# Designing a nanobody against a DUF2508 protein

The target is the DUF2508 domain-containing protein from Anoxybacter fermentans.

Target sequence: MIVERFKDLVYEYWNSSSEETVRLREEIEDAKKDWICAQNYFQNVTDPDLIDHAIYMLEAAEAKYTYLLKQARNSMIR

Starting nanobody, numbered sequentially along the chain: QVQLQESGGGLVQAGGSLRLSCAASGSDGIIRRMGWYRQAPGKQREFVAISFDGLTNYAGSVKGRFTISRDNAKNTVYLQMNSLEPEDTAVYYCNVVDEGIRYWGQGTQVTVSA

All structures and binding effects described here come from computation rather than measurement.

1. Q: Binder R32 forms a salt bridge with target E62, and binder F52 lies against target F42, I55, L58 and E59. What do R to K at position 32 and F to I at position 52 do? A: Computed binding goes down, so the starting design remains the reference. The mutant has no reliable pose, and either the shorter cation or the missing ring could be responsible.

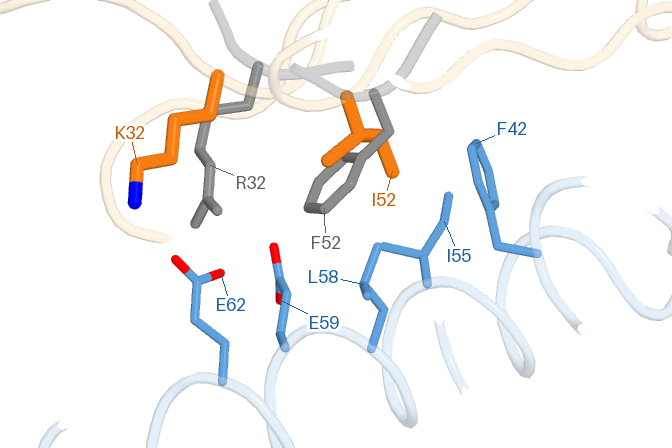
R to K at position 32 and F to I at position 52, with old side chains gray, new ones orange, and target F42, I55, L58, E59 and E62 blue. Throughout, dashed lines are the polar contacts of just the one model drawn; the text goes by what most predictions agree on, which may be fewer bonds.

2. Q: In CDR2, binder L55 touches target Q39, F42 and L58. How does L to W at position 55 fare? A: It is predicted to bind better and becomes the reference. Tryptophan keeps those partners and adds target W35 and Q43, so its broad ring probably helps by covering more of the helix.

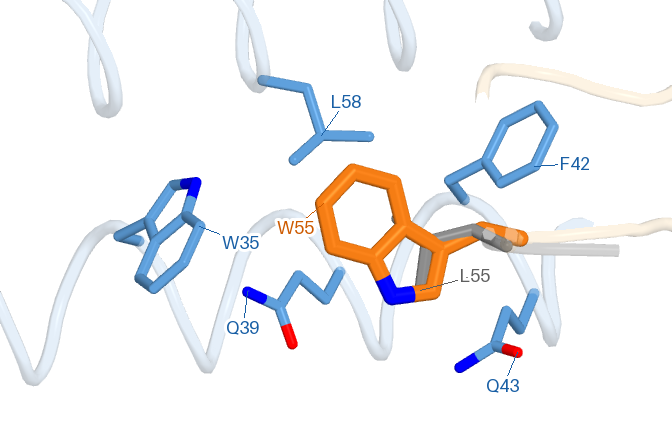
L to W at position 55, with target W35, Q39, F42, Q43 and L58.

3. Q: Binder N57 hydrogen-bonds to the backbone of target F42 and V45, beside the patch under binder F52. What about F to P at position 52 with N to H at position 57? A: This mutant scores far below the reference and cannot be placed confidently. Proline may distort CDR2, and histidine may not fit asparagine's bonding geometry.

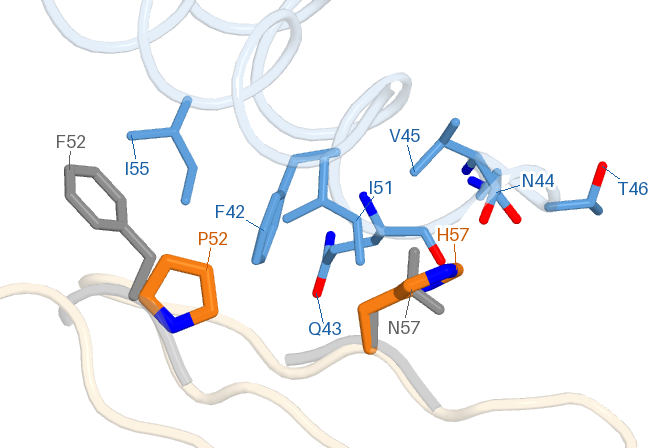
F to P at position 52 and N to H at position 57, overlaid on the reference pose near target F42, V45 and I55.

4. Q: In CDR1, binder R33 pairs with target D52 and touches target I55. What follows from R to F at position 33? A: A much weaker binder is expected. No dependable pose emerges, but the salt bridge is necessarily gone, and a rigid ring may fit poorly here.

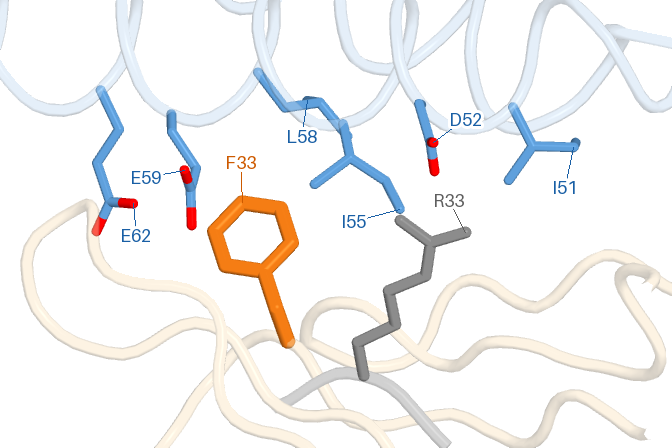
R to F at position 33, with target D52 and I55.

5. Q: Binder W55 spans target W35, Q39, F42, Q43 and L58, while binder N57 holds the target backbone. What happens with W to N at position 55 and N to L at position 57? A: Computed binding drops sharply, leaving the pose uncertain. Both losses plausibly matter, since asparagine covers little surface and leucine's side chain cannot hydrogen-bond.

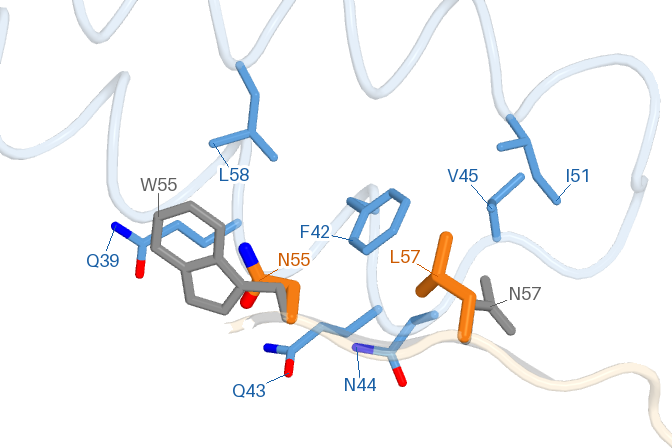
W to N at position 55 and N to L at position 57, overlaid on the reference pose near target Q39, F42 and V45.

6. Q: Binder I50 touches target F42 and I51, and R102 in CDR3 pairs with target D52. How do I to V at position 50 and R to K at position 102 compare? A: The mutant scores above the reference, and both substitutions carry forward. Each new residue keeps the same partners, so the contacts do not explain the gain.

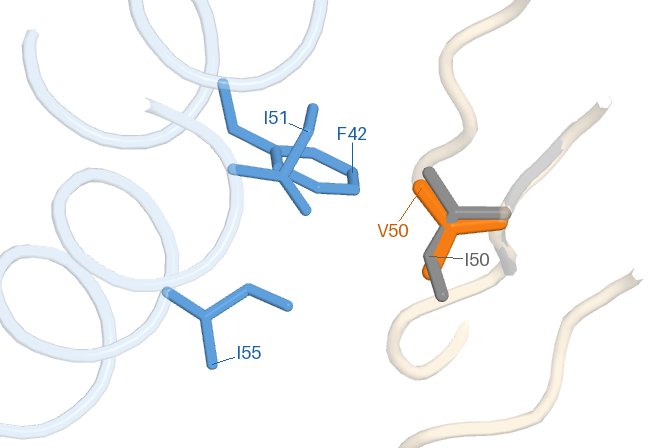
I to V at position 50, with target F42, I51 and I55.

7. Q: Binder R33 still contacts target D52 and I55, while binder T56 grazes target F42 and Q43. What comes of R to I at position 33 and T to L at position 56? A: This is a better predicted binder and the new reference. Binder I33 touches target I55 without the salt bridge, and binder L56 stays peripheral. Binder V50 loses target I51, and binder D53 no longer sits near the like-charged target E62. Compact packing or reduced repulsion may help, though neither substitution is tested alone.

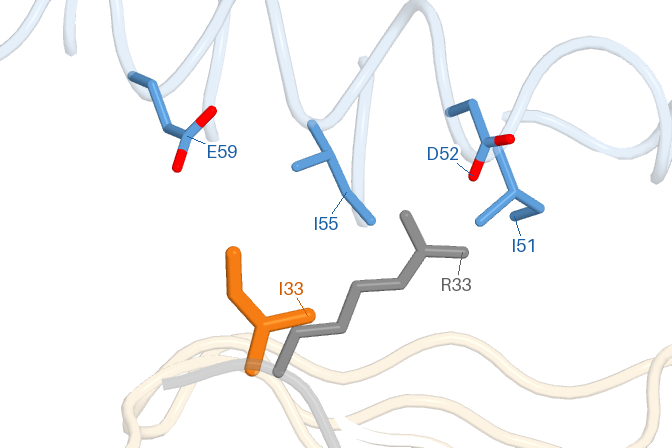
R to I at position 33, with target D52 and I55.

8. Q: Binder L56 skims target F42 and Q43, and binder K102 pairs with target D52. What do L to Y at position 56 and K to Y at position 102 bring? A: The mutant is predicted to bind far worse, with no trustworthy pose. Losing the remaining salt bridge to target D52 is a likely cause.

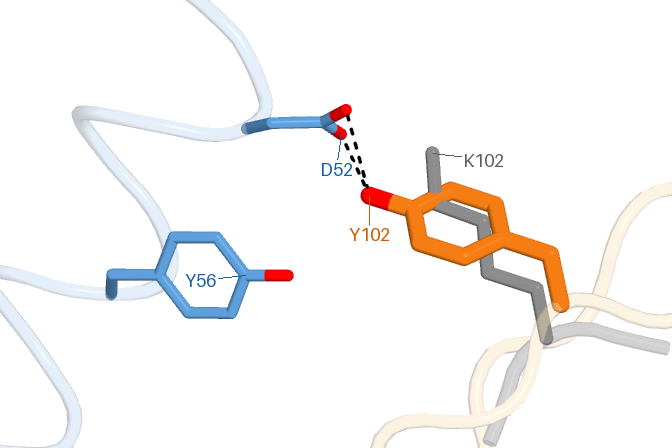
K to Y at position 102, with target D52 and Y56.

9. Q: Binder R32 pairs with target E62, and binder F52 covers target F42, I55, L58 and E59. What about R to Y at position 32 and F to Y at position 52? A: Computed binding falls steeply, and the pose shifts. Binder Y32 meets target W35, while binder Y52 hydrogen-bonds to target W35 and Q39. The salt bridge disappears and binder W55 loses target W35 and L58, which apparently outweighs the new contacts.

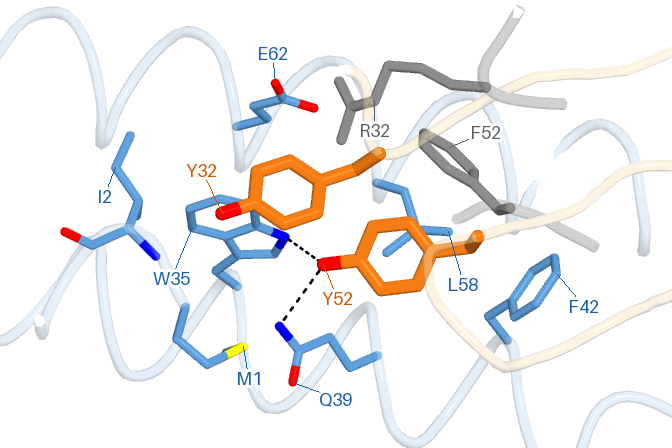
R to Y at position 32 and F to Y at position 52, with target W35, Q39, F42 and E62.

10. Q: With binder R32 bridging to target E62 and binder L56 at the interface edge, how do R to A at position 32 and L to V at position 56 fare? A: They give a much poorer predicted binder whose placement is unclear. Alanine's inability to pair with target E62 seems the likelier explanation.

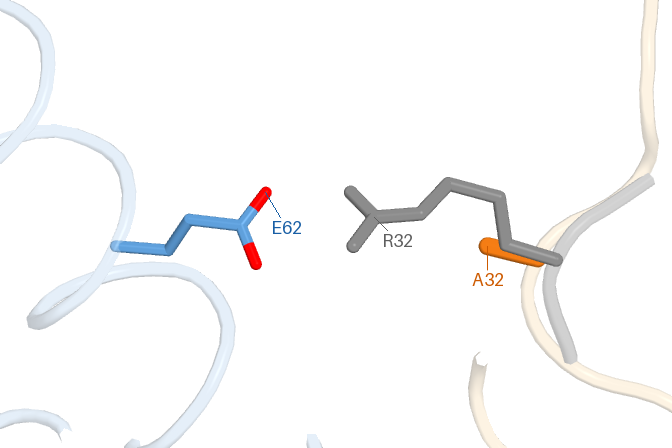
R to A at position 32, overlaid on the reference pose near target E62.

11. Q: Binder F52 and W55 both lean on target F42 and L58. What is the effect of F to I at position 52 and W to Y at position 55? A: The result scores far below the reference, without a convincing pose. Shrinking both side chains may leave the hydrophobic patch poorly covered.

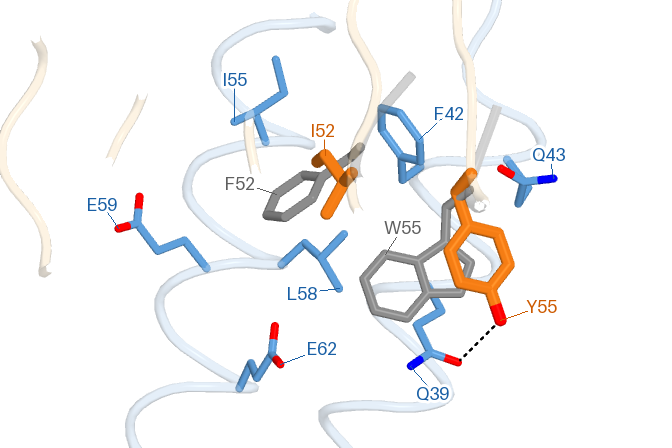
F to I at position 52 and W to Y at position 55, with target Q39, F42, I55 and L58.

12. Q: Binder L56 brushes target F42 and Q43, and binder K102 bridges to target D52. What happens with L to V at position 56 and K to Y at position 102? A: The mutant is expected to be a far weaker binder, and its pose is unresolved. As in mutant 8, the lost charge is suspect, although position 56 changes both times.

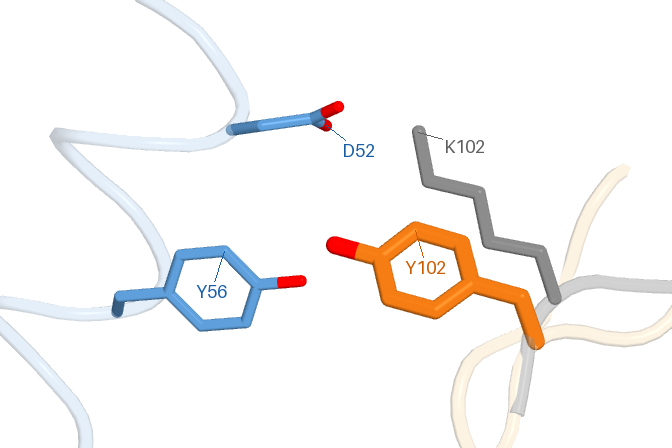
K to Y at position 102, beside target D52 and Y56.

13. Q: Binder I33 touches target I55, while binder N57 bonds to the target backbone and now touches target I51. What do I to M at position 33 and N to V at position 57 do? A: Computed binding goes far down, and no pose is reliable. Valine cannot supply asparagine's side-chain hydrogen bonds, which probably contributes.

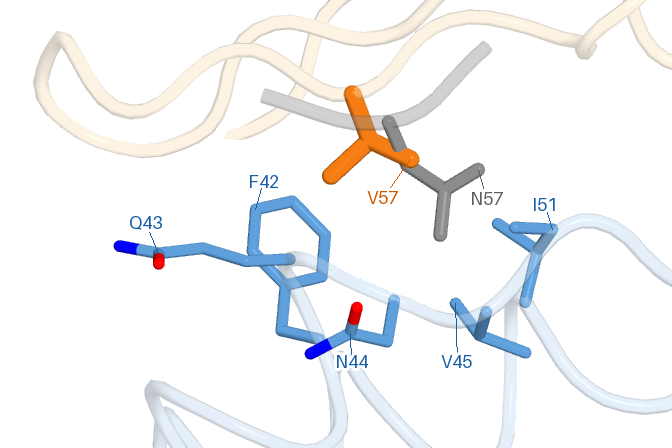
N to V at position 57, with target F42, V45 and I51.

14. Q: From those same contacts, what about I to W at position 33 and N to Q at position 57? A: This mutant is predicted to bind much worse and lacks a settled pose. Glutamine keeps the amide but may overreach, and tryptophan may crowd target I55.

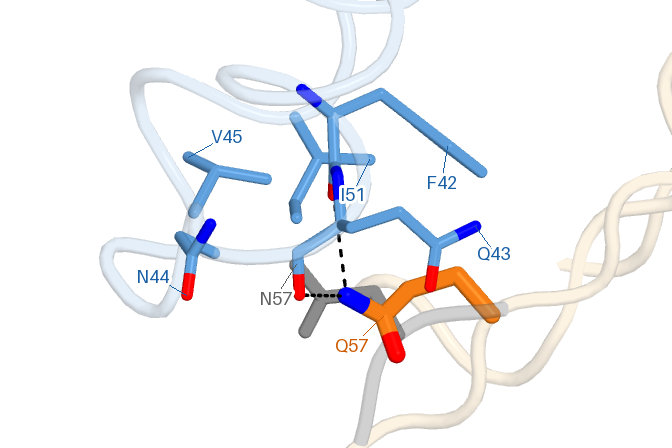
N to Q at position 57, with target F42, V45 and I51.

15. Q: Binder V50 touches target F42, and V97 in CDR3 has no steady partner. How do V to I at position 50 and V to I at position 97 fare? A: Computed binding goes up, making this the reference. Binder I50 regains target I51, while binder I97 just reaches target I55. The added methyl groups may fill small gaps, but their effects cannot be separated.

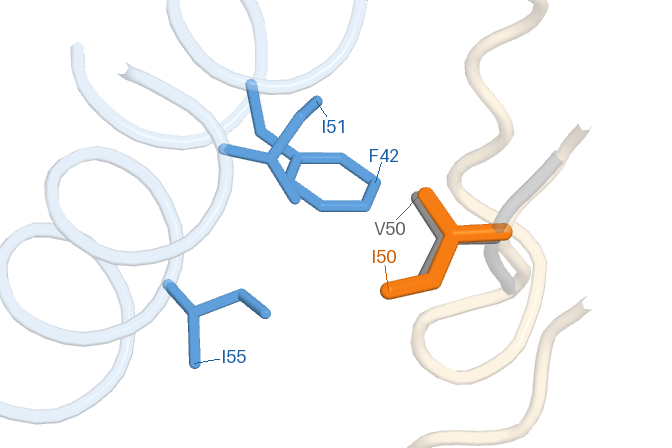
V to I at position 50, with target F42, I51 and I55.

16. Q: Binder G54 makes only glancing contact with target Q43. What does G to D at position 54 do? A: It scores about level with the reference and is not kept. Binder D54 finds no steady partner, probably facing solvent. Binder W55 gains a hydrogen bond to target Q39, while binder N57 loses target I51.

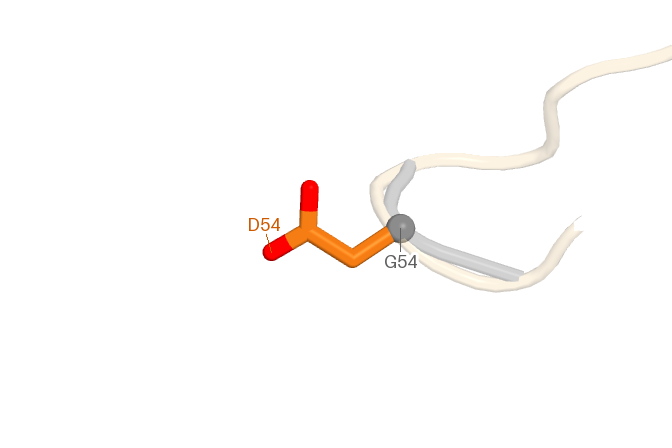
G to D at position 54, with no target residue close enough to draw.

17. Q: Binder I50 touches target F42 and I51, and binder W55 covers target W35, Q39, F42, Q43 and L58. What follows from I to V at position 50 and W to Y at position 55? A: The mutant is a poorer predicted binder. Binder Y55 hydrogen-bonds to target Q39 but misses target W35 and L58. Binder V50 and N57 lose target I51, and binder D53 again nears target E62. Thinner packing and renewed repulsion may explain the decline.

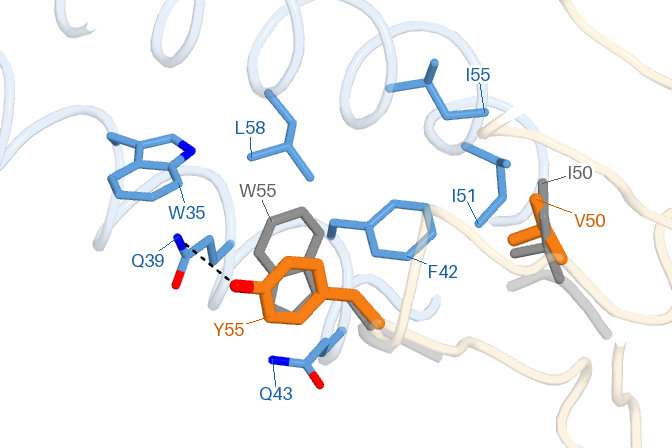
I to V at position 50 and W to Y at position 55, with target W35, Q39, F42, I51 and L58.

Mutant 15 is the best design overall, predicted to bind far better than the start and with a confidently modelled interface. It carries R to I at position 33, L to W at position 55, T to L at position 56, V to I at position 97 and R to K at position 102.

Final sequence: QVQLQESGGGLVQAGGSLRLSCAASGSDGIIRIMGWYRQAPGKQREFVAISFDGWLNYAGSVKGRFTISRDNAKNTVYLQMNSLEPEDTAVYYCNVIDEGIKYWGQGTQVTVSA

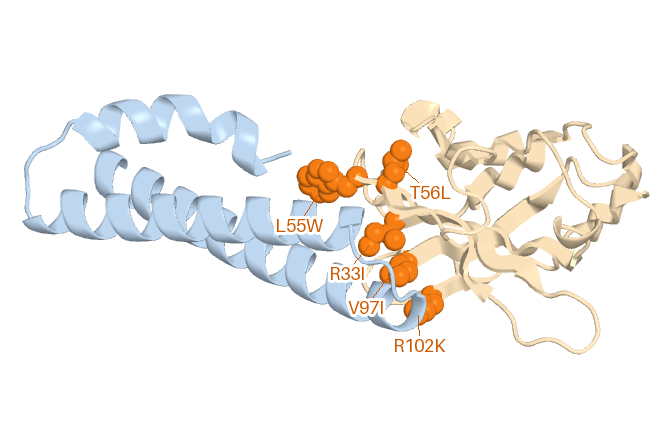
The final complex, with the target pale blue, the binder pale orange and side chains that differ from the start as orange spheres.

The predictions favor a binder that covers the target's hydrophobic patch at F42, I51, I55 and L58. Binder F52 and W55 supply broad aromatic surfaces, supported by framework F47 and compact aliphatic side chains at positions 33 and 50. Around this core, they favor asparagine at binder position 57 for hydrogen bonds to the target backbone, and positive charges at binder positions 32 and 102 facing target E62 and D52.

They disfavor replacing binder F52 or N57, shrinking binder W55, putting an aromatic ring at position 33, or removing either flanking charge. Most of these warnings come from paired substitutions, so each position's own share remains uncertain.